# Fitting a minibinder to a DUF433 protein, side chain by side chain

The site on this target, a DUF433 domain-containing protein from Cyanophyceae, posed a problem of mixed chemistry. Leucines, methionines and aromatic rings lay among glutamates, glutamines and histidines, spread over helices and loops. A binder had to cover the greasy patches without stranding polar groups away from water.

Target sequence: MTFITDTPVTWQYLDIDAQNQATIANSRVSVAQLIQEKHAHGWSPEELHFQHPEISLAAIYSALSYYYTYQHQIDAQIAQEQEKIQNLQADLITMRVGHHTADFQQMLQQKRQQQPG

Starting minibinder, 63 residues with three helices: SERRIRAIRKFLAYYDKNPDFFFFEFVKQQIKKRGKGHKTSAREVRRAKLEFRQWIKELIELL

The predicted pose of the binder on its target:
Amino acid sequence: MTFITDTPVTWQYLDIDAQNQATIANSRVSVAQLIQEKHAHGWSPEELHFQHPEISLAAIYSALSYYYTYQHQIDAQIAQEQEKIQNLQADLITMRVGHHTADFQQMLQQKRQQQPG
Amino acid sequence: SERRIRAIRKFLAYYDKNPDFFFFEFVKQQIKKRGKGHKTSAREVRRAKLEFRQWIKELIELL
Repeated sequence: MTFITDTPVTWQYLDIDAQNQATIANSRVSVAQLIQEKHAHGWSPEELHFQHPEISLAAIYSALSYYYTYQHQIDAQIAQEQEKIQNLQADLITMRVGHHTADFQQMLQQKRQQQPG
Repeated sequence: SERRIRAIRKFLAYYDKNPDFFFFEFVKQQIKKRGKGHKTSAREVRRAKLEFRQWIKELIELL
């Protein structure tokens, strides 16, 4: 719910669309992507900045603040993107497409066993 | 076959929209093979990016 009284919430450095999907202003990098990178690589906000030098540290901290404010929604968005990618990869594996697909097959089998049905 | 070409095109179209997200999923798989809560170094990231780009080139060559 939005407060319109004396303490409005704004998200500097973020472009937020009608579906509450947040992207770093003047960039193609989304908040969801930064969160996934941070968690998967064990990176600090400073390391995220070094990996994305076009994104200021201030913008990174704004993205983190936005994430923790809407964490359940953003975690659901991340899971939906992961499922889409897994389905696309599974189609290639089923049709035996691609050099070195054995690693992707192993990854998909592990993901299906880890995901709740 | 037509199913294979269609699947490759669909994958590559989605990859073009989300290239870093696909790379992230590839890196997660490589880290899982090592079996640890491993912090990824810059050297490992560069090597994995080169490997991933080679895999994408191989898919494109199948078209």

A script chose the changes, and each variant was built on the running best. However plausible they look, all the structures and binding effects here were computed, and none was measured.

## 1. F26→Y

With F26→Y in place, predicted binding fell. In the binder's second helix, F26 had rested against the target's F104. Tyrosine added only a hydroxyl, which may have been costly to bury, but the variant had no reliable pose in which to check that.

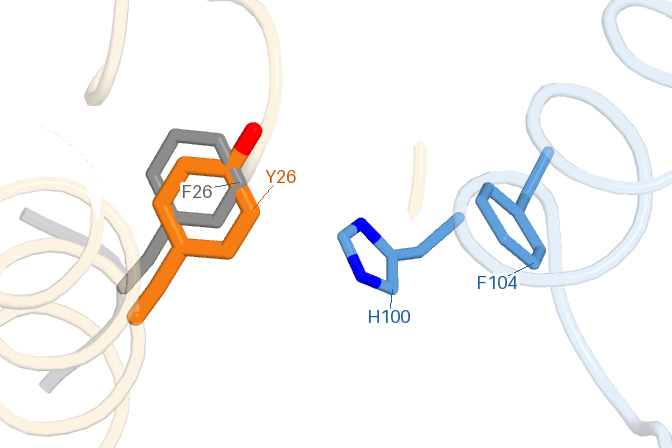
F26→Y beside target H100 and F104, with the old side chain gray, the new one orange and target residues blue. Dashes in these pictures mark polar contacts in a single prediction; the description keeps to bonds found in a majority of the models.

## 2. F11→V, Y14→K and D20→T

For F11→V, Y14→K and D20→T, the predicted call was reduced binding. On the first helix, F11 had covered target L88, Q89 and L92, while Y14 lay against target K84, I85 and L88 and hydrogen-bonded to E81. The binder's D20 had only grazed target Q33. Removing both rings plausibly cost packing, though the new complex could not be placed with confidence.

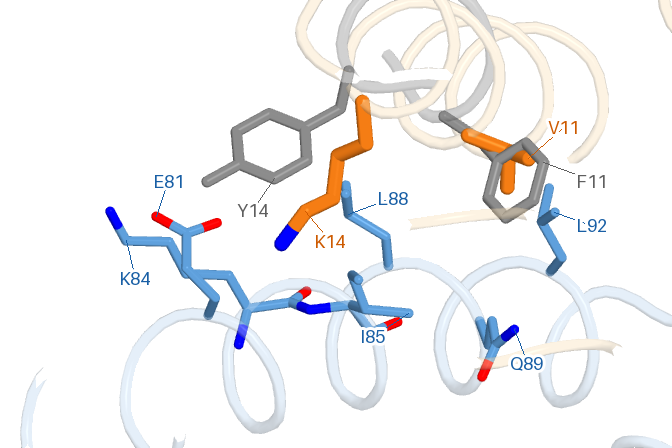
Y14→K and F11→V, laid onto the earlier design's pose, with target E81, K84, I85, L88, Q89 and L92.

## 3. R3→E, F11→Y and F24→L

According to the model, R3→E, F11→Y and F24→L likely enhanced binding by a large margin. All were carried forward.

Y11 kept the old ring's contacts with target L88, Q89 and L92. The smaller L24, in the second helix, stayed against target Q36 and E37 but left A40, and E3 only brushed target M95, where arginine had packed. The gains came nearby: binder F21 reached target Q33, and binder E25 added a hydrogen bond to target Q86. The second helix may have settled better, but no single change could take the credit.

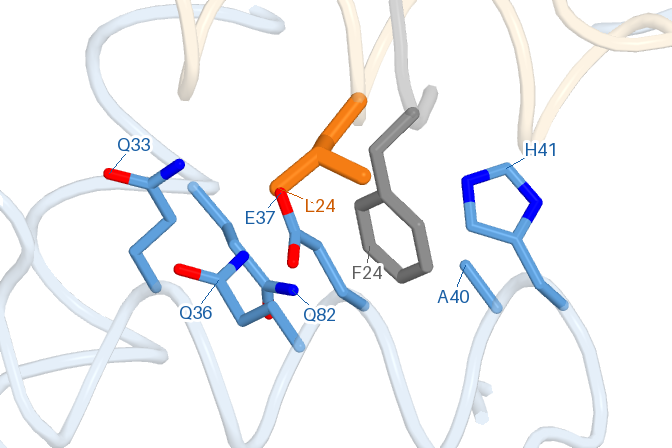
F24→L among target Q33, Q36, E37, A40, H41 and Q82.

## 4. Y11→N, N18→H and W55→I

Predicted binding after Y11→N, N18→H and W55→I was far worse than that of the running best, and no trustworthy pose emerged. W55, on the third helix, had lain against target L92, V97 and G98, and Y11 against target L88, Q89 and L92. Loop residue N18 had scarcely met target E81, so losing the broad aromatic faces seemed the likelier cause.

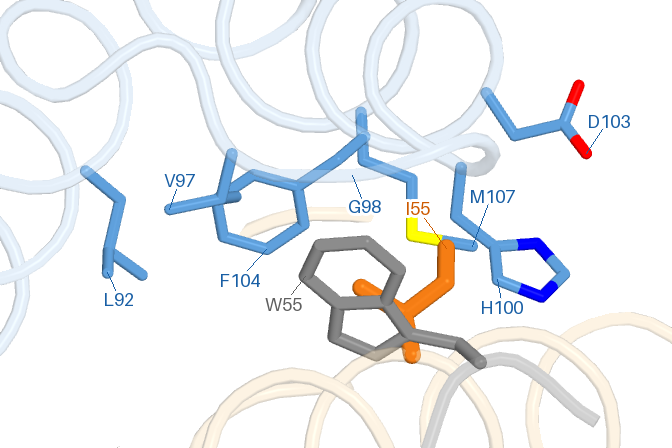
W55→I with target residues including L92, V97, G98 and F104.

## 5. E58→D

With E58→D in place, predicted binding rose, and this variant became the running best. In the third helix, E58 had made only glancing contact with target H99. Aspartate, one methylene shorter, nestled against target F104 and L108 and formed a salt bridge with R112.

Binder R4 also gained target M107, binder L59 gained target F104, and binder I8 moved from target V97 to L92. Keeping the charge while shortening its reach apparently let the helix sit differently.

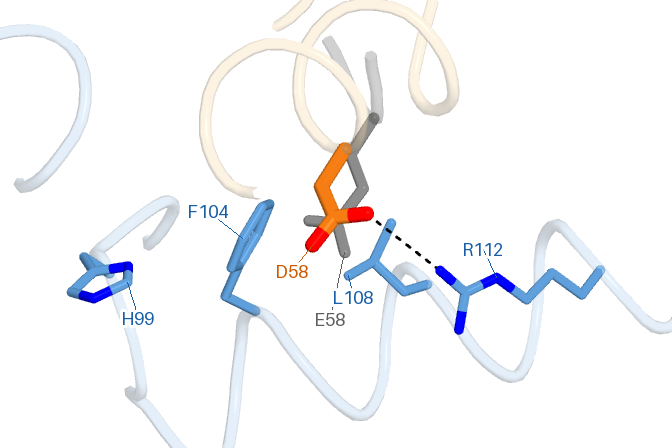
E58→D with target H99, F104, L108 and R112.

## 6. E3→F, R4→F and D58→L

The prediction for E3→F, R4→F and D58→L was sharply reduced binding. On the first helix, F3 found no steady partner, while F4 kept target M107 but lost arginine's contacts with M95 and V97. L58 still touched target F104 and L108 but could not pair with R112. The added greasy surface evidently did not make up for what was lost.

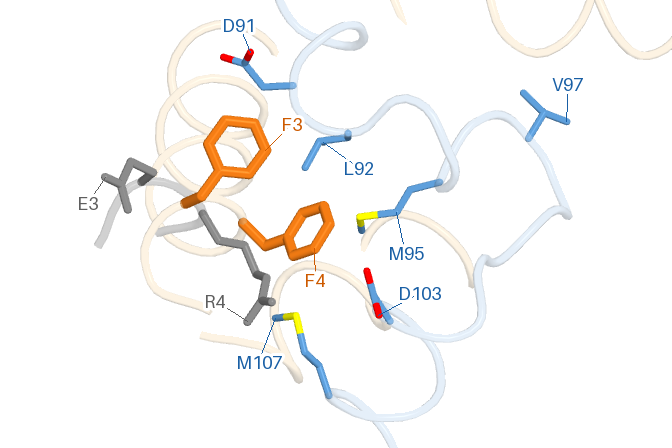
R4→F and E3→F near target residues including M95, V97 and M107.

## 7. R4→M and E61→M

By the model's account, R4→M and E61→M likely had little effect on binding, and neither was kept. Methionine matched R4's contacts with target M95, V97 and M107, suggesting that a long, flexible chain suited that spot. On the third helix, M61 lay against target L108, K111 and R112. The salt bridges from binder E61 and D58 to target R112 both disappeared, so neither looked indispensable in this setting.

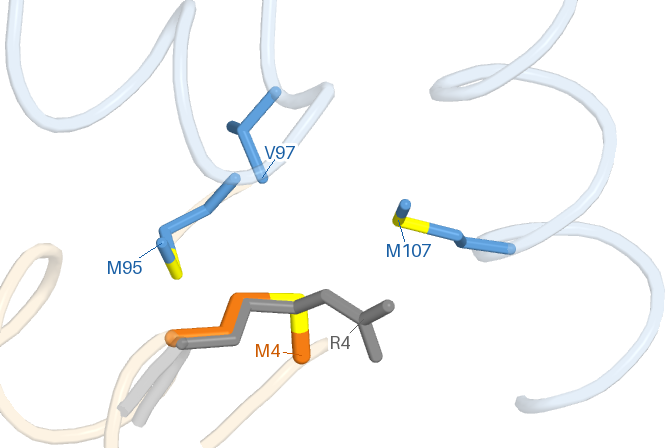
R4→M beside target M95, V97 and M107.

## 8. F21→Y and E61→L

Computed binding after F21→Y and E61→L was on par with that of the running best, which stayed in place. In the second helix, Y21 kept target A32 and E81 but lost Q36 and I78. L61 traded target L108 and the R112 salt bridge for contact with K111. The contacts did not explain why those losses were tolerated.

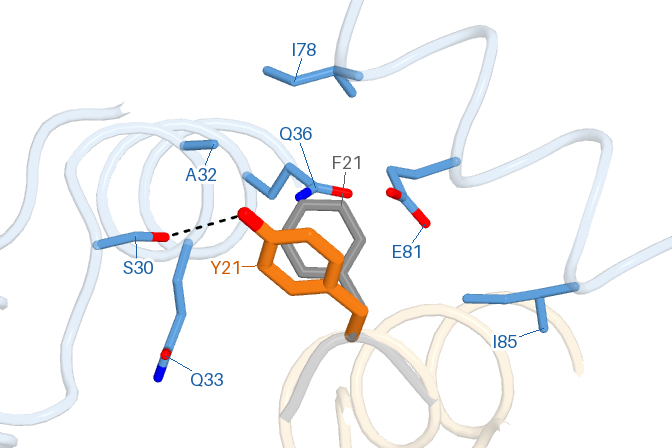
F21→Y among target residues including A32, Q36, I78 and E81.

## 9. D58→N

With D58→N in place, modelled binding dropped. Asparagine is about aspartate's size but neutral, and it gave up target F104, L108 and the R112 salt bridge for a faint touch on T101. Binder R4, F21 and F26 lost contacts too. Together with the earlier glutamate, this suggested that both short reach and negative charge helped here, although variant 7 argued against crediting the salt bridge alone.

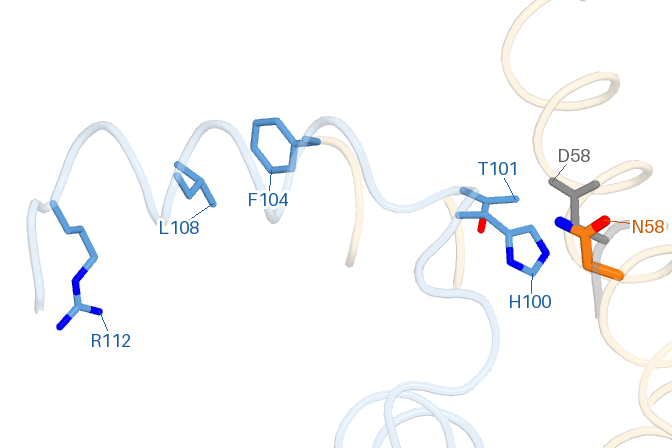
D58→N with target H100, T101, F104, L108 and R112.

## 10. E3→V, K10→I and L59→A

For E3→V, K10→I and L59→A, the predicted call was much weaker binding. L59, on the third helix, had spanned target L92 and F104, K10 had leaned on target L88, and E3 had hardly been involved. Trimming leucine to alanine may have left a hydrophobic gap, but without a dependable pose the blame could not be assigned.

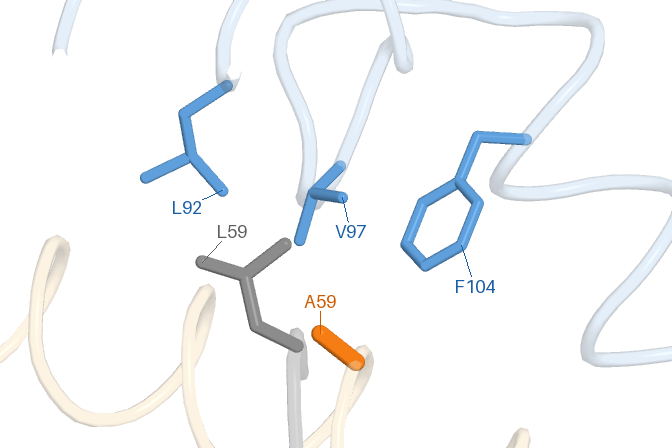
L59→A with target L92, V97 and F104.

## 11. E3→L, T40→I and L62→M

The model indicated that E3→L, T40→I and L62→M likely diminished binding. In the binder's loop, T40 had hydrogen-bonded to target H41 and W43, partly through backbone atoms. Isoleucine, which lacks threonine's hydroxyl, kept only the packing against target H41. On the third helix, M62 lost leucine's hold on target F104, M107 and L108. L3 did settle onto target M95, apparently too little to compensate.

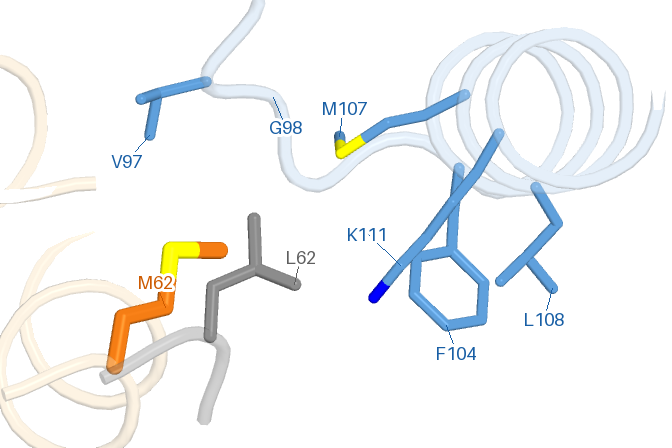
L62→M with target V97, G98, F104, M107, L108 and K111.

## 12. D58→G and L59→W

Expected binding after D58→G and L59→W was far below that of the running best. G58 lost the bridge to target R112 and only skimmed F104 and L108. W59 kept target L92 and F104 and added V97 and G98, but binder I8 and W55 both lost target L92. The bulky ring may have crowded its neighbors, and glycine may have loosened the helix.

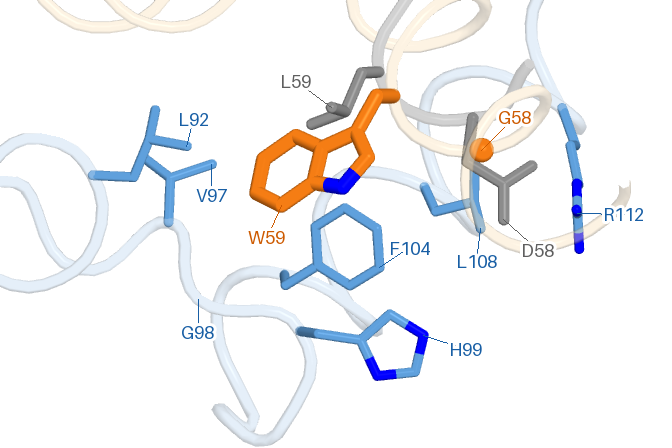
L59→W and D58→G among target L92, V97, G98, H99, F104, L108 and R112.

## 13. I8→V

With I8→V in place, predicted binding stayed level, and the change was not kept. This first-helix position still reached target L92 with one carbon fewer, which probably explained the tolerance. A new backbone hydrogen bond from binder L63 to target K111 brought no evident net gain.

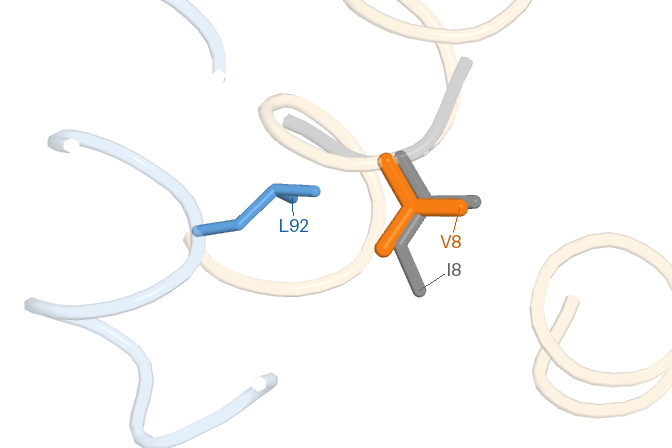
I8→V beside target L92.

## 14. F22→P, E25→S and E61→M

The prediction for F22→P, E25→S and E61→M was essentially unchanged binding, so the running best stood. In the second helix, P22 kept the ring's contact with target I85, and proline may have been tolerated because it sat near the helix's start. S25 hydrogen-bonded to target Q89 in place of Q82 but lost glutamate's packing. M61 again gave up the bridge to target R112 while adding contact with K111.

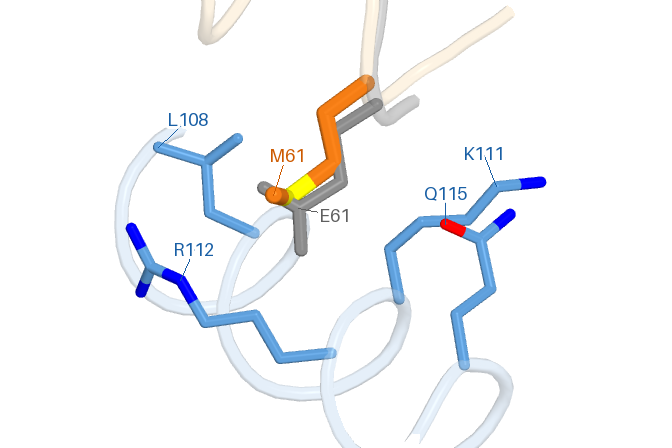
E61→M with target L108, K111, R112 and Q115.

## 15. Q30→Y

Going by the model, Q30→Y likely did little to binding, and it was left behind. Q30, in the second helix, had only brushed target H99, and tyrosine made no lasting contact. The ring seemingly had nothing to cover.

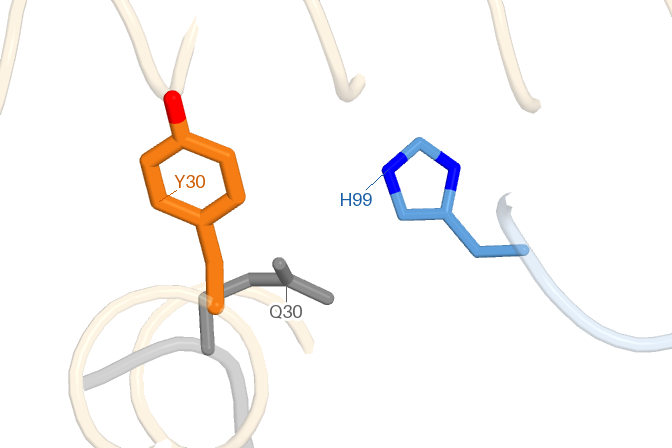
Q30→Y near target H99.

## 16. R4→E

Predicted binding after R4→E was worse than that of the running best. Glutamate kept target M95 but lost V97 and M107. Elsewhere, binder I8 left target L92 and binder V27 left target H41. Since methionine had preserved this position's packing without a positive charge, glutamate was probably too short or too polar for the patch.

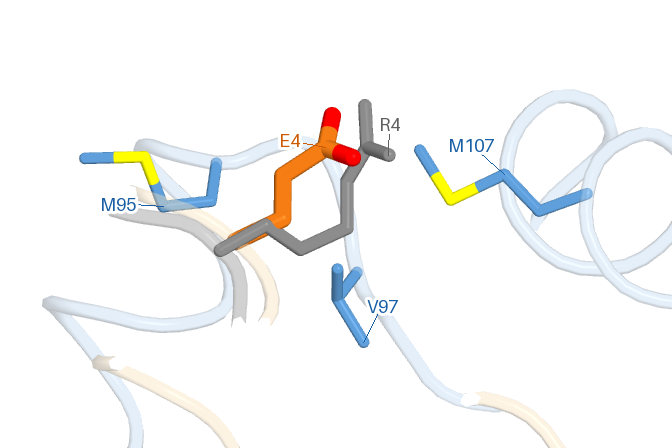
R4→E with target M95, V97 and M107.

## 17. K39→Q and W55→Y

With K39→Q and W55→Y in place, predicted binding rose, and both were kept. Loop position 39 remained on the fringe, near target H41 and G42. Y55 retained target G98, H99 and F104, and exchanged tryptophan's packing on L92 and V97 for a hydrogen bond to the V97 backbone.

Binder I8 and L59 now reached target V97, and binder F22 reached target L88. A slimmer ring with a hydroxyl plausibly suited this target loop, though neither change was tested alone.

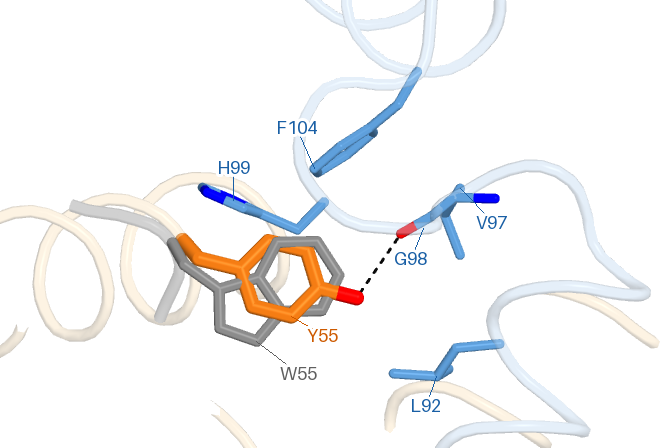
W55→Y among target L92, V97, G98, H99 and F104.

## What this target wanted

The overall best was variant 17, carrying R3→E, F11→Y, F24→L, K39→Q, W55→Y and E58→D. It was predicted to bind far better than the start, with a confidently modelled interface.

Final sequence: SEERIRAIRKYLAYYDKNPDFFFLEFVKQQIKKRGKGHQTSAREVRRAKLEFRQYIKDLIELL

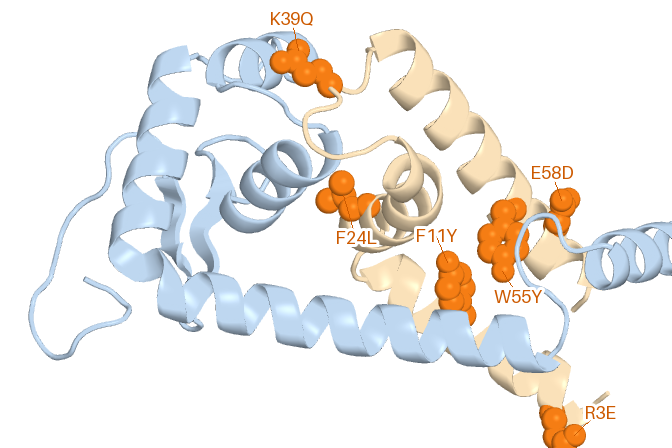
The final complex, with the target pale blue, the binder pale orange and side chains that differ from the start as orange spheres.

On the binder's first helix, the predictions favored a long side chain at position 4 against target M95, V97 and M107, and rings at 11 and 14 along the target helix around L88. On the second, they favored phenylalanine over tyrosine at 26, and the best design set L24 against target Q36 and E37 while E25 hydrogen-bonded to target Q82 and Q86. In the loop, it kept threonine at 40 for hydrogen bonds to target H41 and W43.

On the third helix, the predictions favored tyrosine at 55 beside the target's V97 backbone, aspartate at 58 near target R112, and leucines at 59 and 62 over target F104. The evidence was most direct at binder positions 4, 26 and 58, where changes were tested alone. Positions 8, 30 and 61 tolerated the replacements tried.

The changes to avoid were glutamate at 4, a longer or neutral side chain at 58 and, judging from combined changes, stripping the interface rings at 11, 14 and 55 or resizing L59. Overall, the predictions favored side chains matched to their patch in length and polarity over extra hydrophobic bulk.